# Minibinder variants against a Sphingobacterium DUF4442 domain-containing protein

Target: MRYSPLALTWLLRVYPPFLFQGIWVKKISPGFKGAEVKIYKTLFNINTNKTLFGGTIFAAADPIFPILLDQYLQMTGFKKTVAWLKSSTIEFKKPGKTSLSYKVELPDQLLSECTEAIRSRGKIVKNFSLEIKDRYDELCAVVRCETYIRDLNFTFPPRNREAGQ

Starting binder: SDLEEFSFDLSEAQFEALYGQGEGASPELAAFLEKARRELAAGKKRVRLEVIILLDEGRAILRITFYDAEGKPVKESVLEGPAEEILN

Predicted structure:
């Protein structure tokens, strides 16, 4: 289902996993070509050292590339798509002692390549990364995201079930 | 396609979480949420948040309906204006 960037922003702001973990979508860029997300410290997302839980930091990053790509593709003409995080790694560089944030941008060239690959092959796996920084602009985490995207209307070749083919 | 409309039923806890995160919101949105928080603190039990986007006009309506302990709608607050100014 296709949403405007502002609608998507509000759907994510009230999405319970974001809402209760202190994750605030600041902005979804026009054309779904980027996002800015903030992670605020709350009484419910800090450890005894008053730093952000690693699980919260990951939760903020988990859905962003699948959501942006899915909405971008639907905006450009694919009527039914799905996207999800296939696998991911997170490296914690520093404790999250302040609120954290990240910005992501999807360059036009990358979006064109993804669109063509989906149009011709019906699905793609694409790797993205993002950097999560504190209020002093110091790197706190790096997240690598292996993202799966599929056009549900694409007709894939039948699988061969016969021996010796 | 010309209109997007969403309705969210929020408990006191859910609204307090939203309000606490509104620190990153525009001045108009932040002021609206602050007024709504004061209404909720005055004894209301839950809210319905409606986000209405008029895509052709670039305008939006943000409506909060407050409910008492018996589940009756007792007050409404509305913020209306250019979508980018009031929803960010």
């Amino acid at each position: 289902m296709r949403y405007s960037p502002l609608a998507l922003t509000w759907l994510l702001r009230v999405y319970p996993p974001f809402l209760f973990q202190g994750i605030w979508v600041k902005k979804i860029s026009p054309g779904f070509k980027g996002a800015e997300v903030k992670i605020y410290k709350t009484l419910f997302n800090i450890n005894t050292n008053k730093t952000l839980f690693g699980g919260t930091i990951f939760a903020a990053a988990d859905p962003i590339f699948p959501i942006l790509l899915d909405q971008y593709l639907q905006m450009t003409g694919f009527k039914k798509t799905v996207a999800w995080l296939k696998s991911s790694t997170i490296e914690f560089k520093k404790p999250g002692k302040t609120s954290l944030s990240y910005k992501v941008e999807l360059p036009d060239q990358l979006l064109s390549e993804c669109t063509e690959a989906i149009r011709s092959r019906g699905k793609i796996v694409k790797n993205f990364s993002l950097e999560i920084k504190d209020r002093y602009d110091e790197l706190c985490a790096v997240v690598r995201c292996e993202t799966y995207i599929r056009d549900l209307n694409f007709t894939f070749p039948p699988r061969n079930r016969e021996a010796g083919q | 396609s010309d209109l997007e409309e969403f309705s969210f039923d929020l408990s006191e806890a859910q609204f307090e979480a939203l309000y606490g995160q509104g620190e990153g919101a525009s001045p108009e949105l932040a002021a609206f949420l602050e007024k709504a928080r004061r209404e909720l603190a005055a004894g209301k039990k839950r809210v319905r948040l409606e986000v209405i986007i008029l895509l052709d006009e670039g305008r939006a309506i943000l409506r909060i309906t407050f409910y008492d302990a018996e589940g009756k709608p007792v007050k409404e607050s509305v913020l209306e204006g250019p979508a980018e100014e009031i929803l960010n």

All structures and binding outcomes described here come from computation, not from experiment.

## The binder's first strand and first two helices

F8->D/E23->I/L29->Y comes out far behind the starting sequence in the prediction. Binder F8, on the first strand, lies against target L11 and V14, whereas aspartate only grazes V14. Placing a charge beside these nonpolar side chains is a plausible cost. In the binder's second helix, Y29 keeps the leucine's contact with target W10, reaches W24 and hydrogen-bonds to R13, while binder I23 makes no lasting contact. Binder L18 also loses target W10. The effects of the three edits cannot be separated.

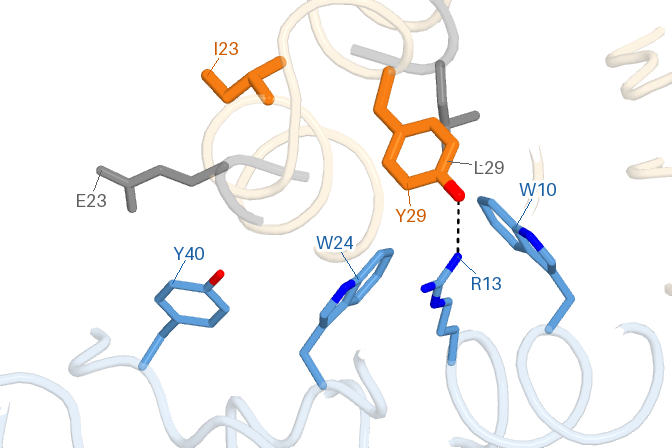
L29->Y and E23->I near target W10, R13, W24 and Y40, with old side chains in gray, new ones in orange and target residues in blue. Dashes in these pictures mark polar contacts in a single prediction; the discussion ignores those that don't recur across predictions.

With A17->L/Q21->R/G24->D, all in the first helix, the binder comes out ahead in the prediction. L17 touches target F20 as well as the L19 that alanine reaches. Binder R21 stays against target G22, W24 and Y40, although the glutamine's hydrogen bond to the L19 backbone is gone. Binder D24 forms salt bridges with target K26 and K38 and a hydrogen bond to Y40, where glycine hardly makes contact. Added nonpolar burial and charge pairing could both contribute. This variant becomes the parent sequence.

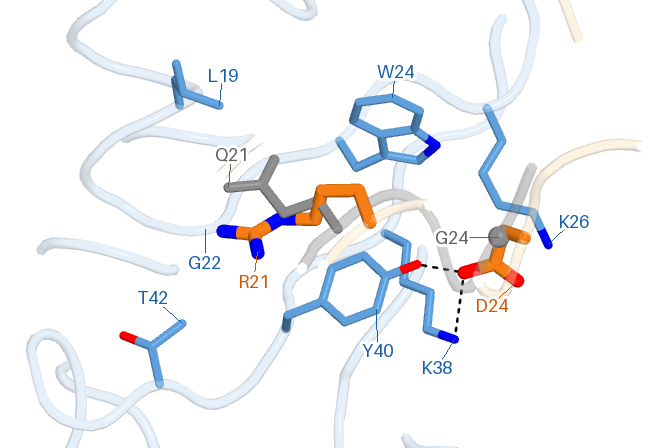
Q21->R and G24->D with target L19, W24, K26, K38 and Y40.

## The binder's face against the target's N-terminal region

I53->R falls far behind the parent sequence in the prediction. Binder I53, on the second strand, rests against target L6 and A7. The arginine variant cannot be placed on the target with confidence, so its contacts are unknown. A long, charged side chain probably fits poorly in this close, nonpolar spot.

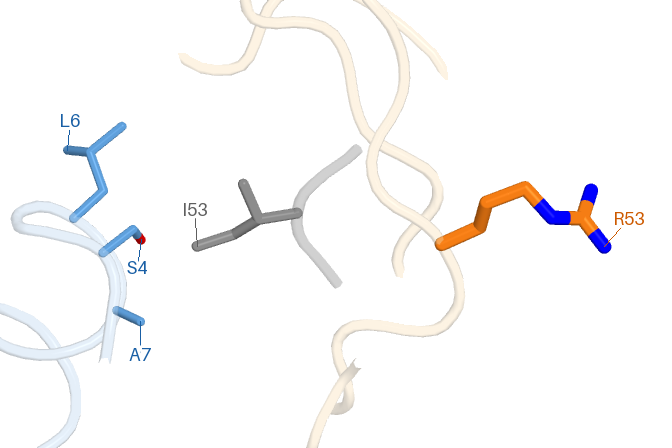
I53->R beside target S4, L6 and A7, with the variant superimposed on the earlier design's pose.

The prediction puts L87->M behind the parent sequence. In the binder's third helix, both residues touch target L6 and W10 and make backbone hydrogen bonds to W10 and R13. The contacts therefore do not explain the loss, though branched leucine may fill the space better than flexible methionine.

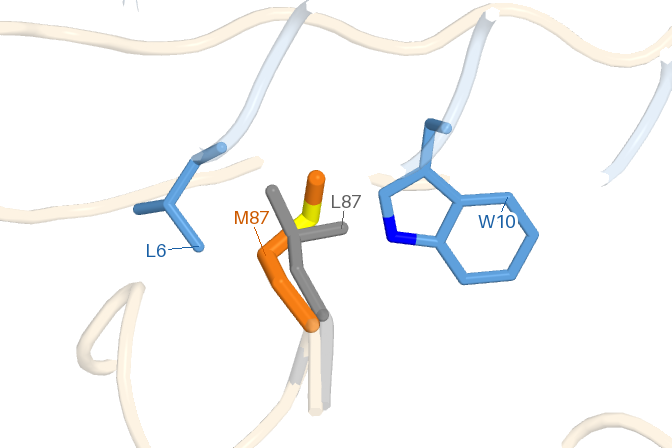
L87->M next to target L6 and W10.

E4->F comes out far behind in the prediction. Binder E4, on the first strand, hydrogen-bonds to both the side chain and the backbone of target S4. Phenylalanine spreads over target R2, Y3, S4 and A7, but its ring cannot make those bonds, and binder L49 loses contact with target W10. Polar pairing seems to matter more here than covering additional surface.

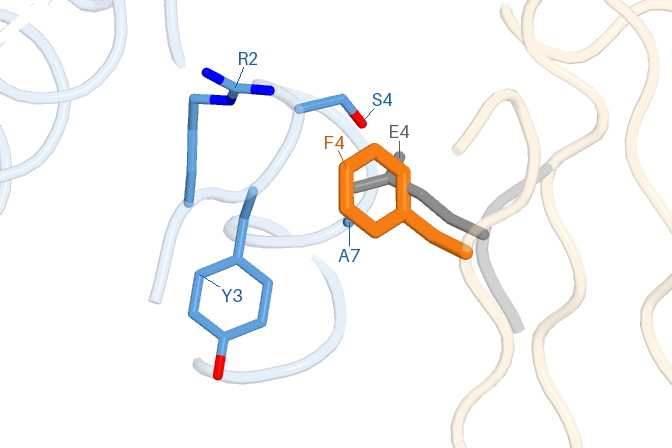
E4->F with target R2, Y3, S4 and A7.

## The first helix and the neighbouring strands

For L17->A/L18->M/D24->S, the predicted result is behind the parent sequence. Binder A17 no longer reaches target F20, and binder M18 keeps target W24 but loses W10, which binder L62 now touches. Binder S24 retains the hydrogen bond to target Y40 without the salt bridges to K26 and K38. Each position gives something up, so the loss cannot be assigned to one.

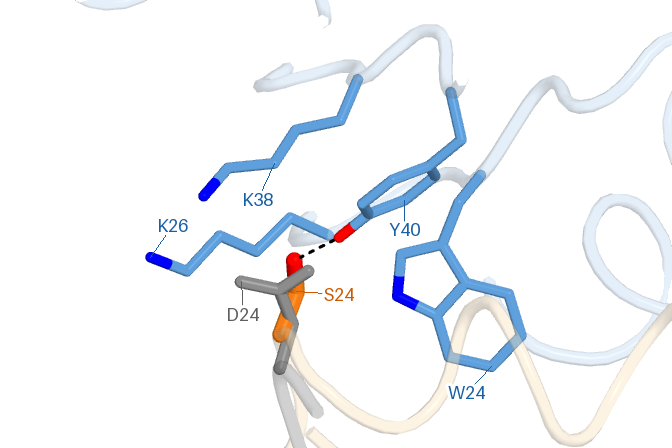
D24->S facing target W24, K26, K38 and Y40.

F6->L comes out ahead in the prediction. On the binder's first strand, phenylalanine contacts target Y3, A7 and L11. Leucine keeps A7 and L11, and it also reaches Y3 in later models. Since it adds no new partner, the contacts do not account for the gain, but a smaller aliphatic side chain may settle more easily against the target helix. The parent sequence now carries this edit.

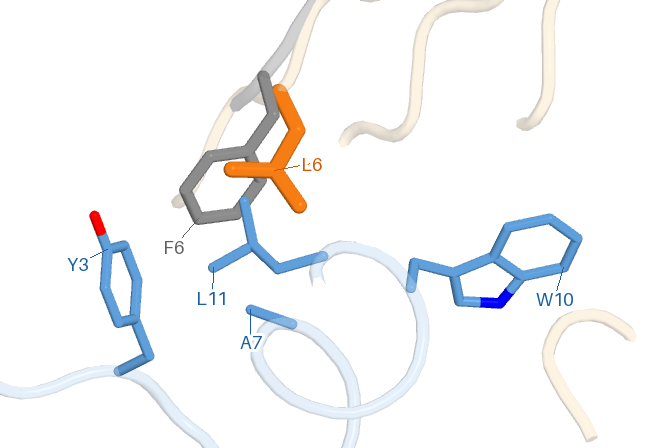
F6->L among target Y3, A7, W10 and L11.

Y19->H/G20->A/K44->G moves ahead of the parent sequence in the prediction. None of these binder positions holds a persistent target contact before or after. Nearby, binder D24 gains side-chain contact with target Y40 and lies less closely against K38, while binder E23 loses its K38 salt bridge and its Y40 contact. These shifts offer no clear explanation. The effect may be indirect, since alanine generally stabilizes a helix relative to glycine, and glycine can ease a loop such as the one at binder position 44. All three edits are carried forward.

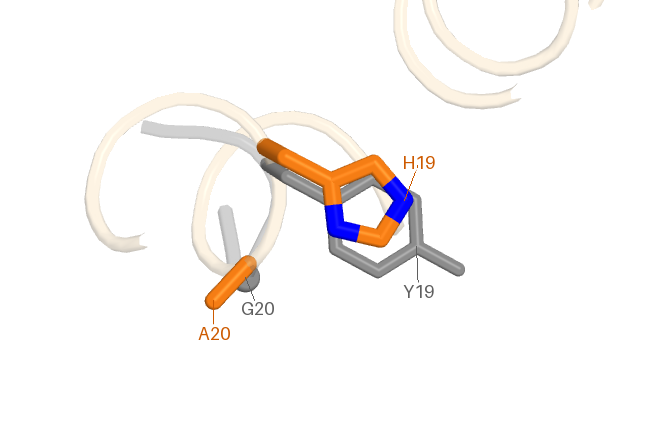
G20->A and Y19->H, with no target residue close enough to be drawn.

The variant L6->F/L17->A/F66->L lands behind in the prediction. Binder F6 touches target Y3, A7 and L11, just as leucine does, while binder A17 gives up target F20. Binder position 66, on the third strand, has no stable target contact with either residue, and binder V51 loses target W10. The result agrees with the earlier gain for leucine at binder position 6 and may also reflect the lost F20 contact.

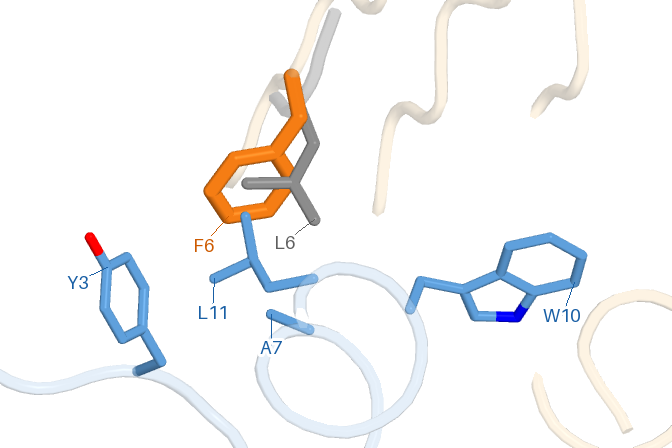
L6->F alongside target Y3, A7, W10 and L11.

## The polar edges of the interface

E4->N/L17->V/R21->Y comes out behind the parent sequence in the prediction. Binder N4 preserves the hydrogen bonds to target S4 and adds one to the R2 backbone. Binder Y21 extends beyond the arginine's partners, target W24 and Y40, to L19, G22 and T42. The shorter binder V17, however, misses target F20, and valine is also less suited to a helix than leucine. Either could contribute, and the added contacts do not make up the difference.

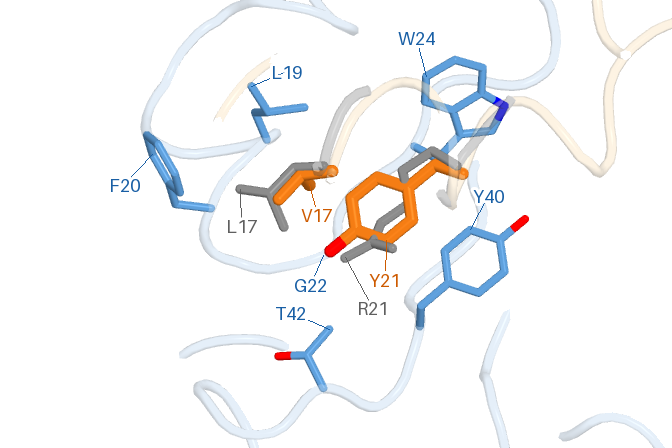
R21->Y and L17->V with target L19, F20, W24, Y40 and T42.

In the prediction, E4->N/D24->K/L55->I also trails the parent sequence. Binder N4 again bonds to target R2 and S4, and I55, in a binder loop, sits more fully against target S4 than leucine does. Binder K24 still touches target Y40 but loses the hydrogen bond to it and the salt bridge to K38. A positive charge near the target's lysines is a plausible liability, although this edit is not tested alone.

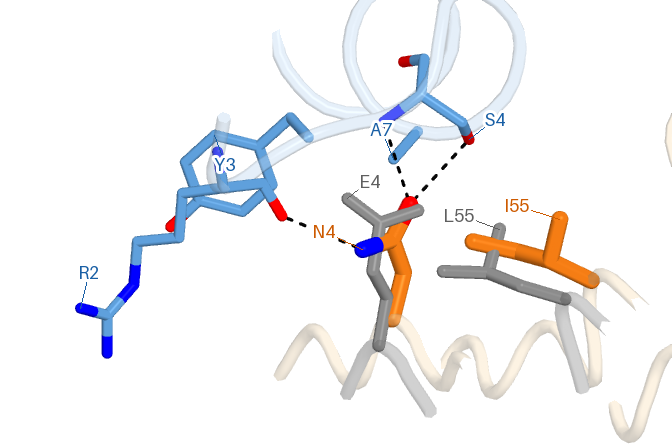
E4->N and L55->I near target R2, Y3, S4 and A7.

D24->S on its own comes out about level in the prediction, and the parent sequence keeps aspartate. Serine drops the salt bridge to target K38 but preserves the hydrogen bond to Y40. Elsewhere, binder R21 touches target G22, and binder N88 gains a backbone hydrogen bond to target R13. The salt bridge thus appears dispensable, perhaps because it is exposed to water. This suggests that the earlier L17->A/L18->M/D24->S loss owes more to binder positions 17 and 18, although its parent sequence differs.

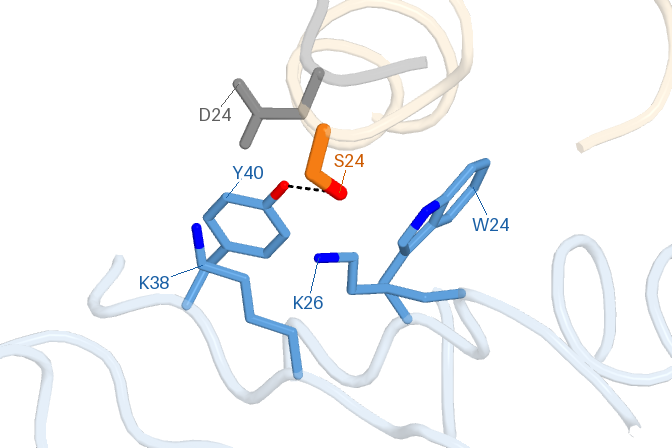
D24->S shown with target W24, K26, K38 and Y40.

E4->D/L17->Y/R21->S ends up behind in the prediction. Binder D4 keeps the hydrogen bonds to target S4 and touches A7 instead of Y3. Binder Y17 retains target L19 and F20 and also reaches F44. The small binder S21 still meets target W24 but no longer spans to Y40. Reduced coverage of that aromatic pair may matter, but the shorter acid or the bulkier ring could equally be responsible.

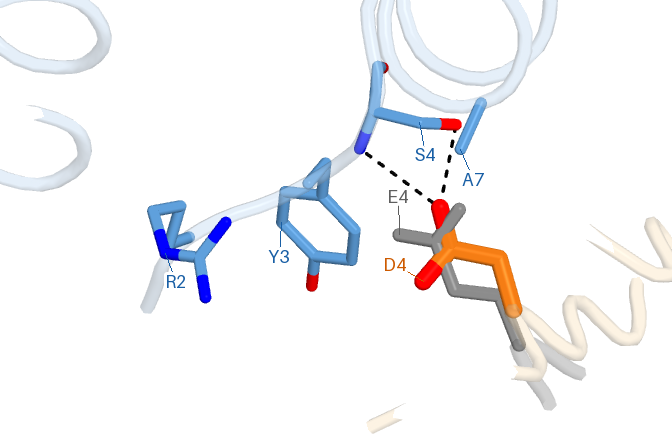
E4->D beside target R2, Y3, S4 and A7.

## The nonpolar surface around target W10 and L11

The prediction places F8->L/L18->M/L87->R far behind the parent sequence. Binder L8 reaches target V14 but not L11. Binder M18 keeps both target W10 and W24. Binder R87 stays against target L6 and keeps the backbone bond to R13, but leaves W10 and turns toward T9, K27 and the I28 backbone. Although binder L62 picks up target W10, the changed packing at both L11 and W10 probably weakens the nonpolar centre of the interface.

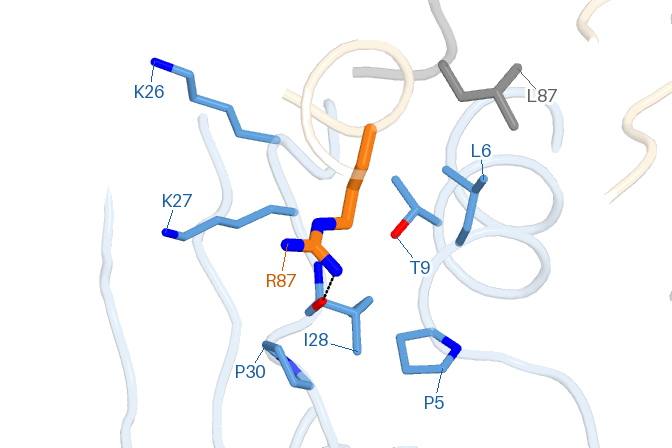
L87->R with target L6, T9, K27 and I28.

E4->Q/F8->R/L87->A likewise comes out far behind in the prediction. Binder Q4 retains the glutamate's contacts and adds a hydrogen bond to the target R2 backbone. Binder R8 loses target L11 and brings a charge next to V14. Binder A87 holds target L6 and the backbone bond to R13 but loses W10, as does binder L18, while binder L62 gains it. The shared pattern with the preceding variant points to binder positions 8 and 87 as likely causes.

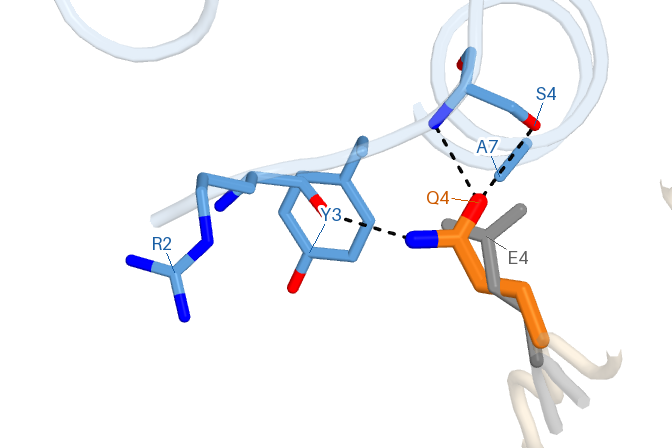
E4->Q near target R2, Y3, S4 and A7.

Alone, F8->L comes out behind the parent sequence in the prediction. Leucine keeps target V14 and loses L11, while binder E4 gains a contact with target A7. The phenyl ring seems necessary to span both side chains, as none of the tested replacements does so. The loss is smaller than for F8->L/L18->M/L87->R, implying that the other edits in that variant add a cost of their own.

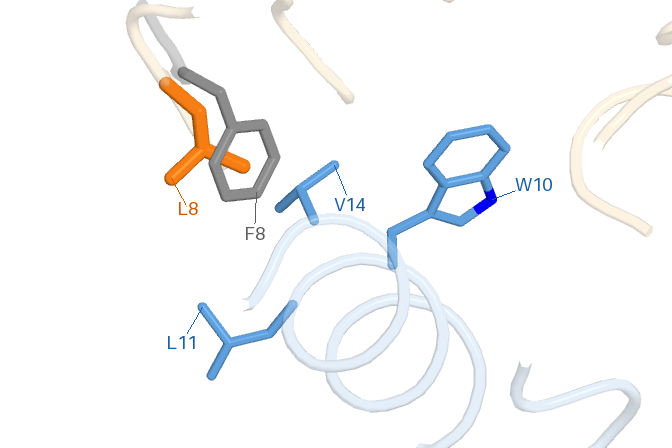
F8->L against target W10, L11 and V14.

## The resulting binder and the target's preferences

The best design carries F6->L/A17->L/Y19->H/G20->A/Q21->R/G24->D/K44->G. It comes out far ahead of the starting sequence in the prediction, with a confidently modelled interface.

Final binder: SDLEELSFDLSEAQFELLHARGEDASPELAAFLEKARRELAAGGKRVRLEVIILLDEGRAILRITFYDAEGKPVKESVLEGPAEEILN

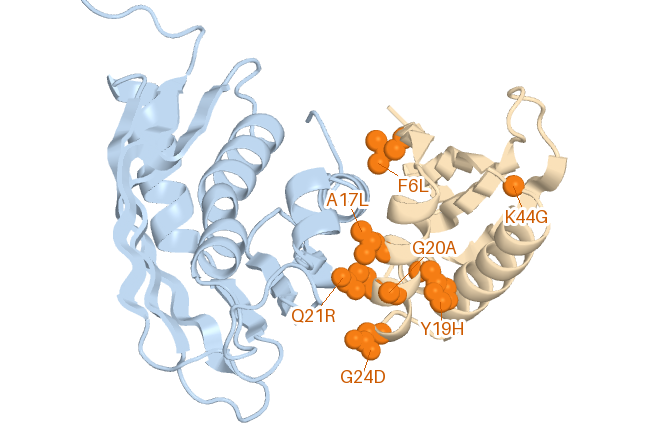
The whole final complex, with the target in pale blue, the binder in pale orange and side chains that differ from the start as orange spheres.

The predictions favor a closely fitted nonpolar surface over target L6, A7, W10, L11 and V14. Single edits support leucine over phenylalanine at binder position 6, phenylalanine over leucine at 8, isoleucine over arginine at 53 and leucine over methionine at 87. Binder L18, L29, L49 and V51 join L87 around target W10, although none of those four is varied alone.

Along the binder's first helix, Q14 and L17 cover target L19 and F20, and R21 lies across target W24 and Y40. Leucine at 17 and a long side chain at 21 are favored only on the evidence of combined edits. Binder position 24 accepts aspartate or serine, both of which hydrogen-bond to target Y40. Binder position 4 appears to need a polar partner for target S4, and no variant replacing its glutamate is predicted to do better.

The predictions argue against charged residues at binder positions 8, 53 and 87, against phenylalanine at 4, and against side chains that give up target W10, L11 or F20. Extra peripheral contacts do not appear to compensate for those losses.